# Editing a nanobody against ComFB

The target is the competence protein ComFB from Clostridiaceae, possibly a single domain of it.

Target sequence: MTLYNFMETEAKYHLKEVLNKYPTACKCEECKNDILAIALNNLPPKYISRSIGEVSSKLKSQLEGQFPADILRELTKATEIVIRNPRHK

Starting nanobody, numbered sequentially along the chain: QVQLVESGGGLVQAGGSLRLSCAASGFTSSITSWWWYRQAPGKEREWVAAIISGDGASWYADSVKGRFTISRDNAKNTVYLQMNSLKPEDTAVYYCNVLVSRGYYDFQDYWGQGTQVTVSA

Here is the predicted structure of the unmutated complex.
């Protein structure tokens, strides 16, 4: 069964760009996962029941066009939280 | 709390320019990012641009890239939207929005009342 949250895919894709704008942010895998968890818990999910490679270019365009601001907004909020509550000193 | 006042809207001919301002007062040191949205009659509100308070990184909707520029004046707690090469499709009420950190995990957003931009053919 192929079922995934498209928002999770998009948040992971955009995370590097967002983190690069915060020079004090830790970029380890644990901190990145903390950021993703916080951001994704504040984003409405978009479940797709087909593989990523099978999503038509029309549907992909619509999903990518719908949420760039929301994903960016939640990633910036999550990054600010993790910076203020670091796992590592 | 934060209060926002937008200004700079008006009527302009296609191809013209306008500069919108969003001035913040109150608890402004906790603003983490500034956002512009717009809403045309009969359409859903759409995102236009954003700038973060840190390094001043900015992002734009595809429909305005290359024509609009977002910038900050930290001394005035003000964000600007420079709108060049305006098109009739840019006609909308433009809203300023800020994200404010109120604590470790607590964010609040604040909205301005909007400023009308009308672009005539």
């Amino acid at each position: 069964m192929t079922l995934y949250n498209f928002m999770e895919t998009e948040a992971k894709y955009h995370l590097k760009e967002v983190l690069n704008k915060y020079p004090t942010a830790c970029k380890c895998e644990e901190c990145k996962n903390d950021i993703l968890a916080i951001a994704l818990n504040n984003l409405p999910p978009k479940y797709i029941s087909r593989s990523i490679g099978e999503v038509s270019s029309k549907l992909k365009s619509q999903l990518e066009g719908q949420f760039p601001a929301d994903i960016l907004r939640e990633l910036t909020k999550a990054t600010e939280i993790v910076i203020r509550n670091p796992r590592h000193k | 709390q934060v209060q926002l006042v937008e200004s700079g809207g008006g009527l302009v001919q296609a191809g013209g320019s306008l500069r919108l301002s969003c001035a913040a007062s109150g608890f402004t040191s906790s603003i983490t990012s500034w956002w512009w949205y717009r809403q045309a009659p009969g359409k859903e509100r759409e995102w236009v641009a954003a700038i973060i308070s840190g390094d001043g990184a900015s992002w734009y909707a595809d429909s305005v890239k290359g024509r609009f520029t977002i910038s900050r004046d930290n001394a005035k707690n003000t964000v600007y939207l420079q709108m060049n090469s305006l098109k009739p499709e840019d006609t909308a009420v433009y809203y300023c929005n800020v994200l404010v950190s109120r604590g470790y995990y607590d964010f609040q957003d604040y909205w301005g009342q909007g400023t009308q931009v009308t672009v005539s053919a």

Every structure here is computed, and each reported effect comes from a model's assessment of the predicted interface rather than from a measurement.

## S to M at position 101, Y to H at position 104, D to Y at position 109

Together, these CDR3 edits were computed to be strongly unfavorable. In the starting nanobody, S101 hydrogen-bonded to the target's R84, Y104 rested against its N85, and D109 formed a salt bridge with its R73. The mutant could not be placed reliably on the target. Losing polar partners for the target's arginines is a plausible cause, though the edits cannot be separated.

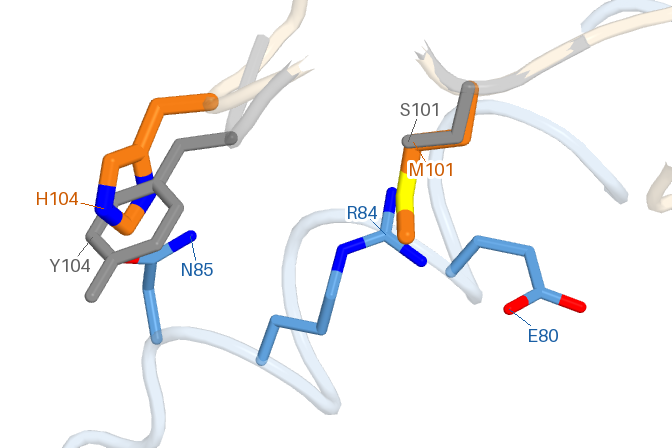
Y to H at position 104 and S to M at position 101, overlaid on the earlier pose near target E80, R84 and N85, with old side chains gray, new ones orange and target residues blue. In every panel, a dashed line is a polar contact in that particular model; the text follows the consensus of the predictions, so the two can differ.

## W to E at position 35

The predicted effect of this CDR1 edit was sharply negative. The binder's W35 had lain against A69, L72 and R73 in a target helix, and with glutamate the model found no dependable arrangement. Although the target's R73 offers an opposite charge, this spot probably needs a broad nonpolar surface, which a small, water-loving carboxylate cannot supply.

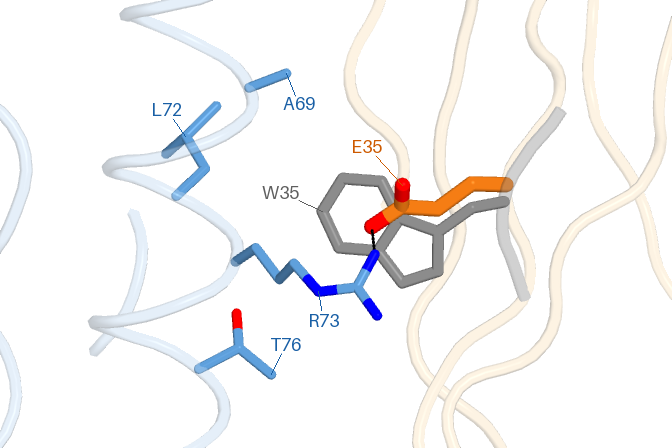
W to E at position 35, with target A69, L72, R73 and T76.

## W to K at position 35, N to W at position 97, L to Y at position 99

This mutant was predicted to be very damaging, and its binding mode was left uncertain. It altered residues gathered around the target's R73: W35 touched it, N97 hydrogen-bonded to it, and L99 lay against it and the target's K77. Lysine may have been repelled there, and the larger rings may have crowded the helix. The starting design remained the running best.

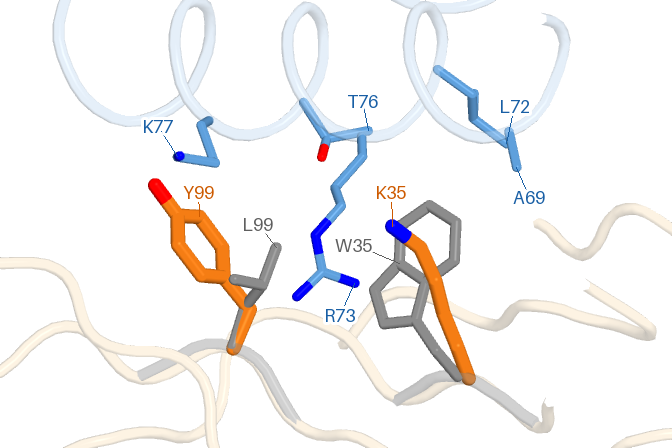
W to K at position 35 and L to Y at position 99, overlaid on the earlier pose with target A69, L72, R73, T76 and K77.

## Y to H at position 104, Y to G at position 105, F to G at position 107

The computed effect was again strongly unfavorable, with no trustworthy complex to inspect. Beforehand, the binder's Y104 met target N85, Y105 covered target I81, and F107 lay across target K77 and I81. Glycine removes the rings that sheltered the greasy I81 and also loosens the backbone, so CDR3 may have lost both surface and shape.

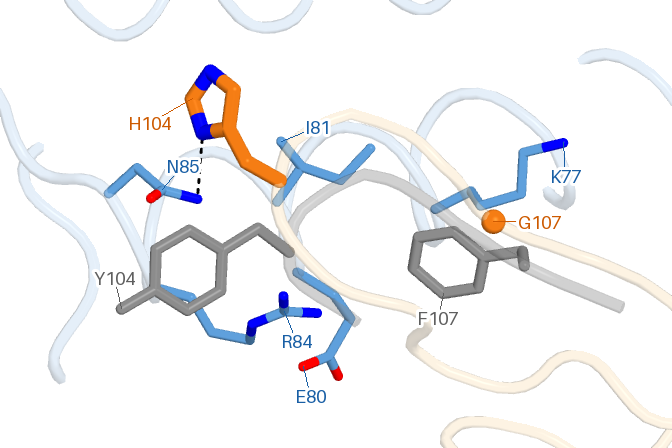
F to G at position 107 and Y to H at position 104, with target K77, E80, I81, R84 and N85.

## I to L at position 52, A to G at position 57, Q to E at position 108

The predicted effect was positive, and this mutant became the running best. In CDR2, L52 kept isoleucine's contact with the target's Y22, while G57 gave up alanine's contact with its K21. Position 108 in CDR3 had no lasting contact with either side chain. Meanwhile, the binder's W59 gained a contact with target T76. CDR2 may have settled more snugly, but no single edit can take the credit.

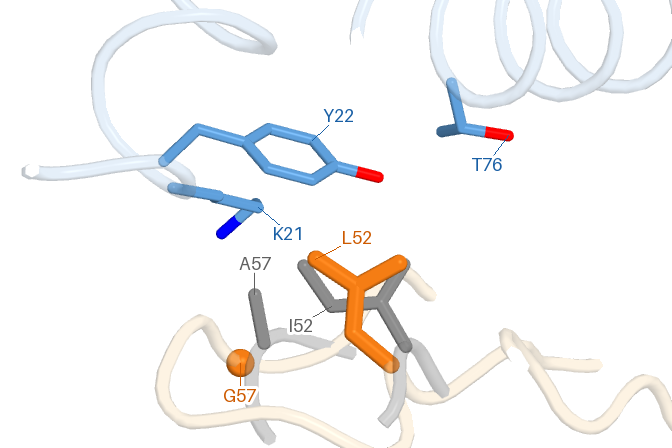
I to L at position 52 and A to G at position 57, with target K21, Y22 and T76.

## G to L at position 103

This CDR3 edit was predicted to be tolerated, with little change either way, and it was not carried forward. The binder's G103 only grazed the target's R84, and leucine found no consistent partner. The added side chain probably sat outside the interface.

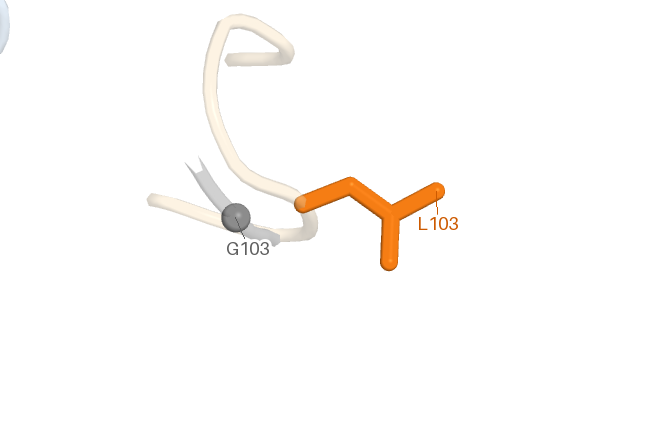
G to L at position 103, with no target residue close enough to draw.

## L to H at position 52, G to R at position 103, Y to F at position 104

The combination was computed to be highly unfavorable. The binder's H52 touched target K21 and Y22 and hydrogen-bonded to Y22, while R103 and F104 made no lasting contact. Y105 picked up target N85, but W59 lost target T76 and L99 lost target R73. The new hydrogen bond may have come at the expense of the surrounding fit.

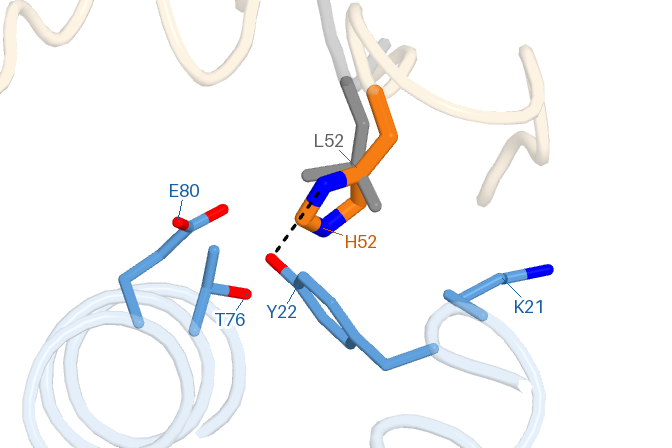
L to H at position 52, with target K21, Y22, T76 and E80.

## T to R at position 32

On its own, this CDR1 edit was predicted to be advantageous, and it joined the running best. The binder's T32 had only brushed the target's E80 and R84. Arginine lay along E80 and formed a salt bridge with it. Its length and positive charge probably let it engage an acid that threonine could hardly reach.

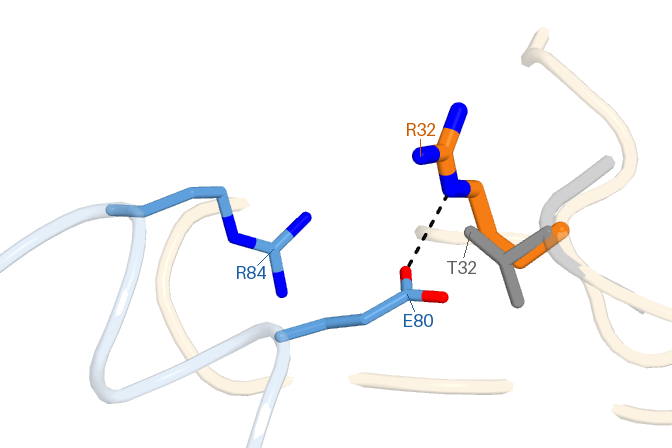
T to R at position 32, with target E80 and R84.

## R to T at position 32, L to D at position 99, E to Q at position 108

The predicted effect was negative. Returning to threonine removed the salt bridge to target E80. The binder's D99 kept leucine's contacts with target R73 and K77 and formed a salt bridge with R73, but D109 lost its own, so that arginine merely changed partners. Position 108 stayed clear, and L52 gained target T76. The lost E80 pairing likely explains at least part of the decline.

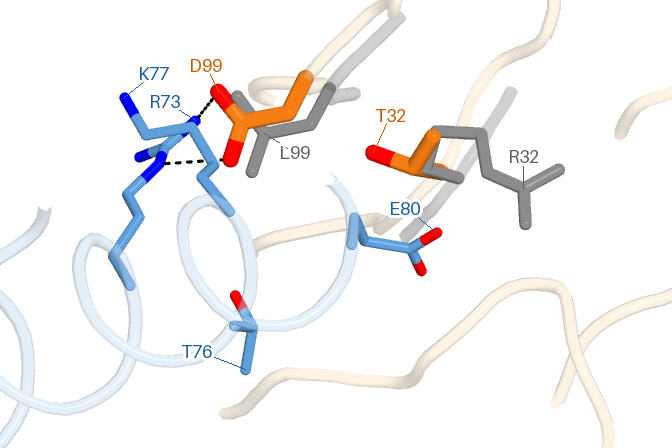
L to D at position 99 and R to T at position 32, with target R73, T76, K77 and E80.

## W to P at position 59

This CDR2 edit was predicted to be severely damaging. The binder's W59 had hydrogen-bonded to target E17 while spreading over V18, K21, L72 and T76, joining helical stretches far apart in the target's sequence. With proline, no credible placement emerged. Proline lacks both the broad ring and its hydrogen-bond donor, and it may also distort the backbone.

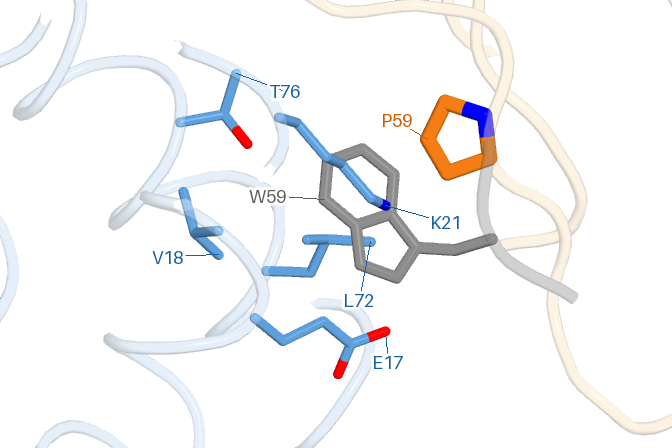
W to P at position 59, with target E17, V18, K21, L72 and T76.

## L to Y at position 52, Y to E at position 104, E to Q at position 108

A large negative effect was predicted, and the mutant's position on the target was unresolved. In the running best, L52 sat against target Y22, Y104 skimmed target I81, R84 and N85, and E108 had no regular partner. Extra bulk at the more closely engaged position 52 is a reasonable suspect, though this mutant cannot establish that.

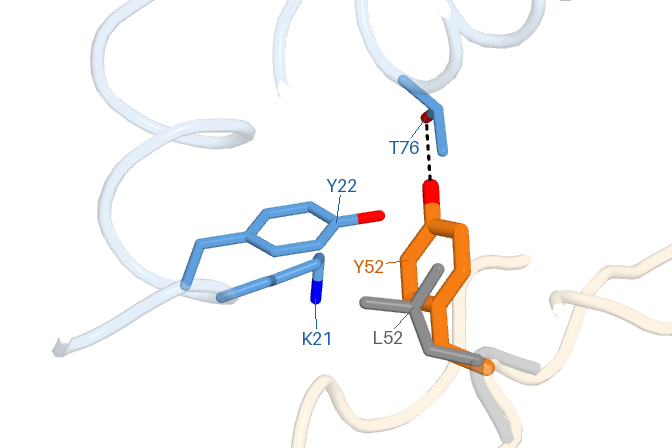
L to Y at position 52, with target K21, Y22 and T76.

## D to S at position 55, S to A at position 58, Y to Q at position 104

These edits were computed to be favorable and were all carried into the running best. The binder's D55 had made no stable contact, whereas S55 hydrogen-bonded to the backbone of target K21. Position 58 kept its hydrogen bond to K21, which uses the binder's backbone and needs no hydroxyl. Q104 replaced tyrosine's glancing contacts with a hydrogen bond and close contact to target N85. Elsewhere, L52 gained target T76 and L99 lost target R73. Either new polar contact could have contributed.

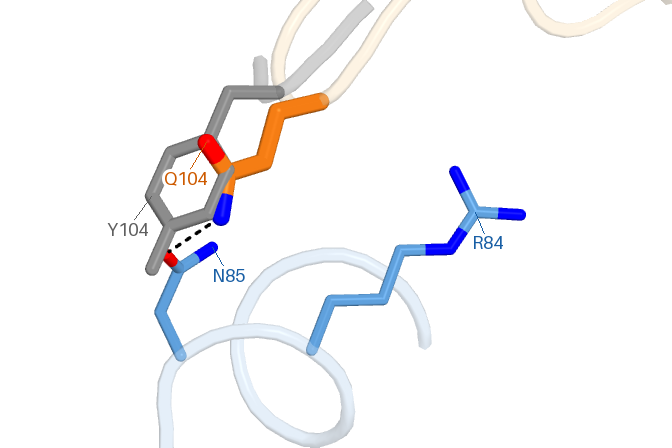
Y to Q at position 104, with target R84 and N85.

## S to Q at position 55, W to G at position 59, F to H at position 107

The predicted effect was strongly negative, with no convincing bound arrangement. The mutant lengthened the side chain that bonded to the backbone of target K21, removed the tryptophan spanning target E17 to T76, and put a more polar ring where F107 had met target K77 and I81. Given the proline result, losing W59 may have been enough by itself.

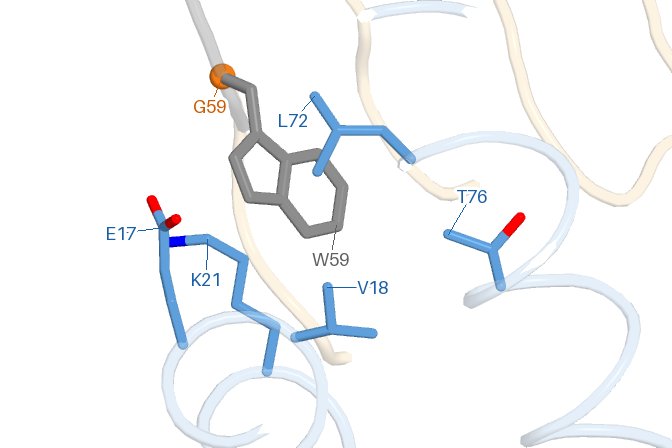
W to G at position 59, overlaid on the earlier pose with target E17, V18, K21, L72 and T76.

## R to T at position 32, G to A at position 57, Q to Y at position 104

Restoring these starting residues was computed to be unfavorable. The binder lost its salt bridge to target E80 and the hydrogen bond from position 104 to target N85. A57 pressed against target K21, but L52 lost contact with that lysine and S55 lost its bond to the lysine's backbone. L99 regained target R73. Threonine also removed the like-charge approach of R32 to target R84, but any relief was apparently outweighed.

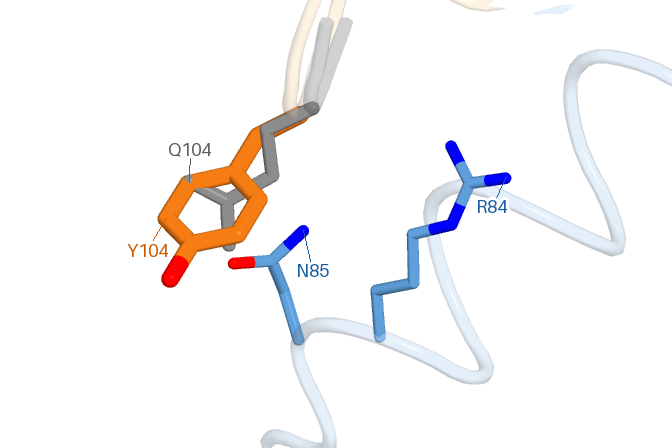
Q to Y at position 104, with target R84 and N85.

## L to Y at position 52

Made alone, this edit was predicted to be very damaging. The binder's L52 had nestled among target K21, Y22 and T76. Tyrosine kept only Y22 of these and reached out to hydrogen-bond with target E80, while the binder's W59 lost T76. The ring was probably too large for the space and disturbed its neighbor.

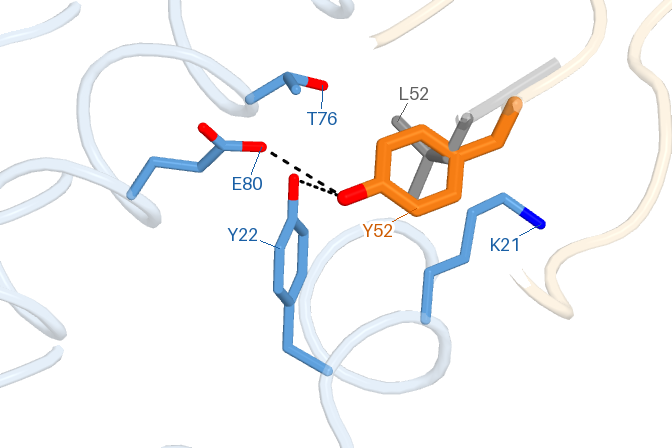
L to Y at position 52, with target K21, Y22, T76 and E80.

## L to N at position 52

The predicted effect was negative, though less so than with tyrosine. The binder's N52 touched target Y22 and hydrogen-bonded to the backbone of K21, but no longer met T76. W59 lost its hydrogen bond to target E17, while L99 regained target R73. Asparagine is near leucine in size, suggesting that nonpolar character matters here too.

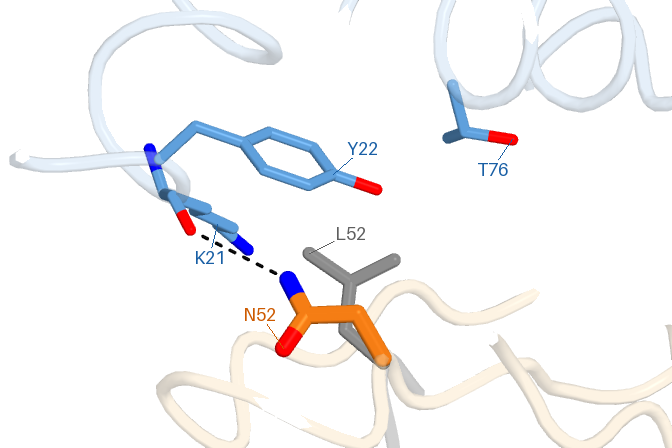
L to N at position 52, with target K21, Y22 and T76.

## W to D at position 59, L to W at position 99, F to L at position 107

This mutant was computed to be strongly unfavorable and could not be positioned with confidence. Aspartate put a negative charge where W59 had hydrogen-bonded to the target's acidic E17. The other edits enlarged the residue beside target K77 and shrank the one covering K77 and I81. Removing the broad ring at position 59 is again a likely contributor.

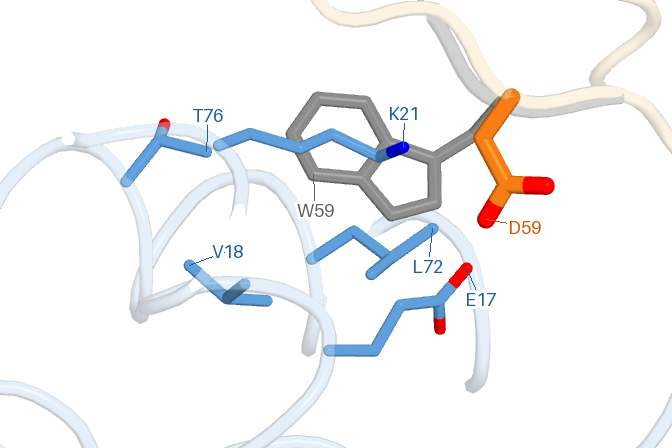
W to D at position 59, overlaid on the earlier pose with target E17, V18, K21, L72 and T76.

## A to E at position 58, Y to W at position 105, D to W at position 109

The predicted effect was negative. The binder's E58 kept the backbone bond to target K21, and W105 matched tyrosine's contacts with target I81 and N85. W109 traded the salt bridge with target R73 for contact with R73 and K77 and a hydrogen bond to E74. Q104 gained a backbone bond to target N85 and F107 reached target E80 and R84, while framework W47 lost target L72. The lost salt bridge may matter, but these contacts do not clearly explain the decline.

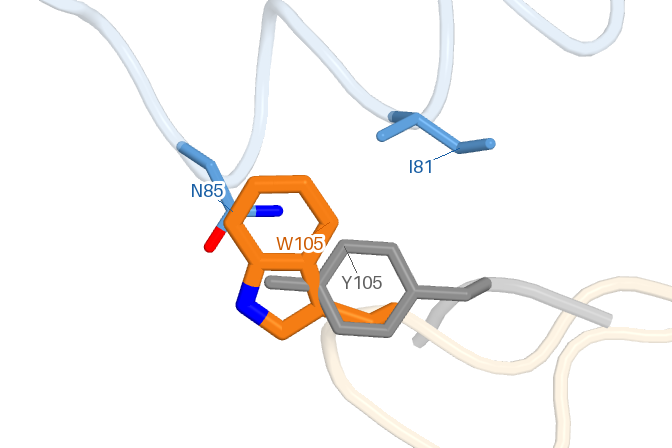
Y to W at position 105, with target I81 and N85.

## What ComFB wants from a binder

The best design overall was the mutant that introduced S55, A58 and Q104, and it also carried R32, L52, G57 and E108 from earlier. Its predicted interface was confident and far more favorable than the starting one.

Final nanobody: QVQLVESGGGLVQAGGSLRLSCAASGFTSSIRSWWWYRQAPGKEREWVAAILSGSGGAWYADSVKGRFTISRDNAKNTVYLQMNSLKPEDTAVYYCNVLVSRGQYDFEDYWGQGTQVTVSA

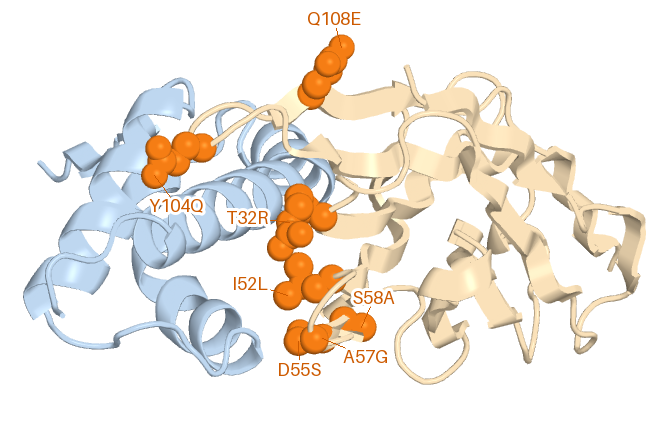
The whole final complex, with the target pale blue, the binder pale orange and side chains that differ from the start as orange spheres.

The predictions favor tryptophans at binder positions 35 and 59, covering the target's helices around L72, with W59 also bonding to E17. Every replacement tried at either position came with a large predicted loss. Position 52 favors a medium-sized aliphatic residue, such as leucine, among target K21, Y22 and T76. Position 32 favors a long, positive side chain that reaches target E80.

Other preferences rest on combined edits and are less certain. They include aromatic Y105 and F107 over target I81, L99 beside K77, and N97 and D109 as partners for R73. Well-placed polar groups complete the modelled interface, with S55 at the target's K21 backbone, S101 at its R84 and Q104 at its N85. Leucine at position 103 offered no predicted gain.

The predictions argue against shrinking or charging the tryptophan positions, stripping the rings from CDR3, and putting bulky or polar residues at position 52, where a new hydrogen bond never made up for the apparent loss of fit.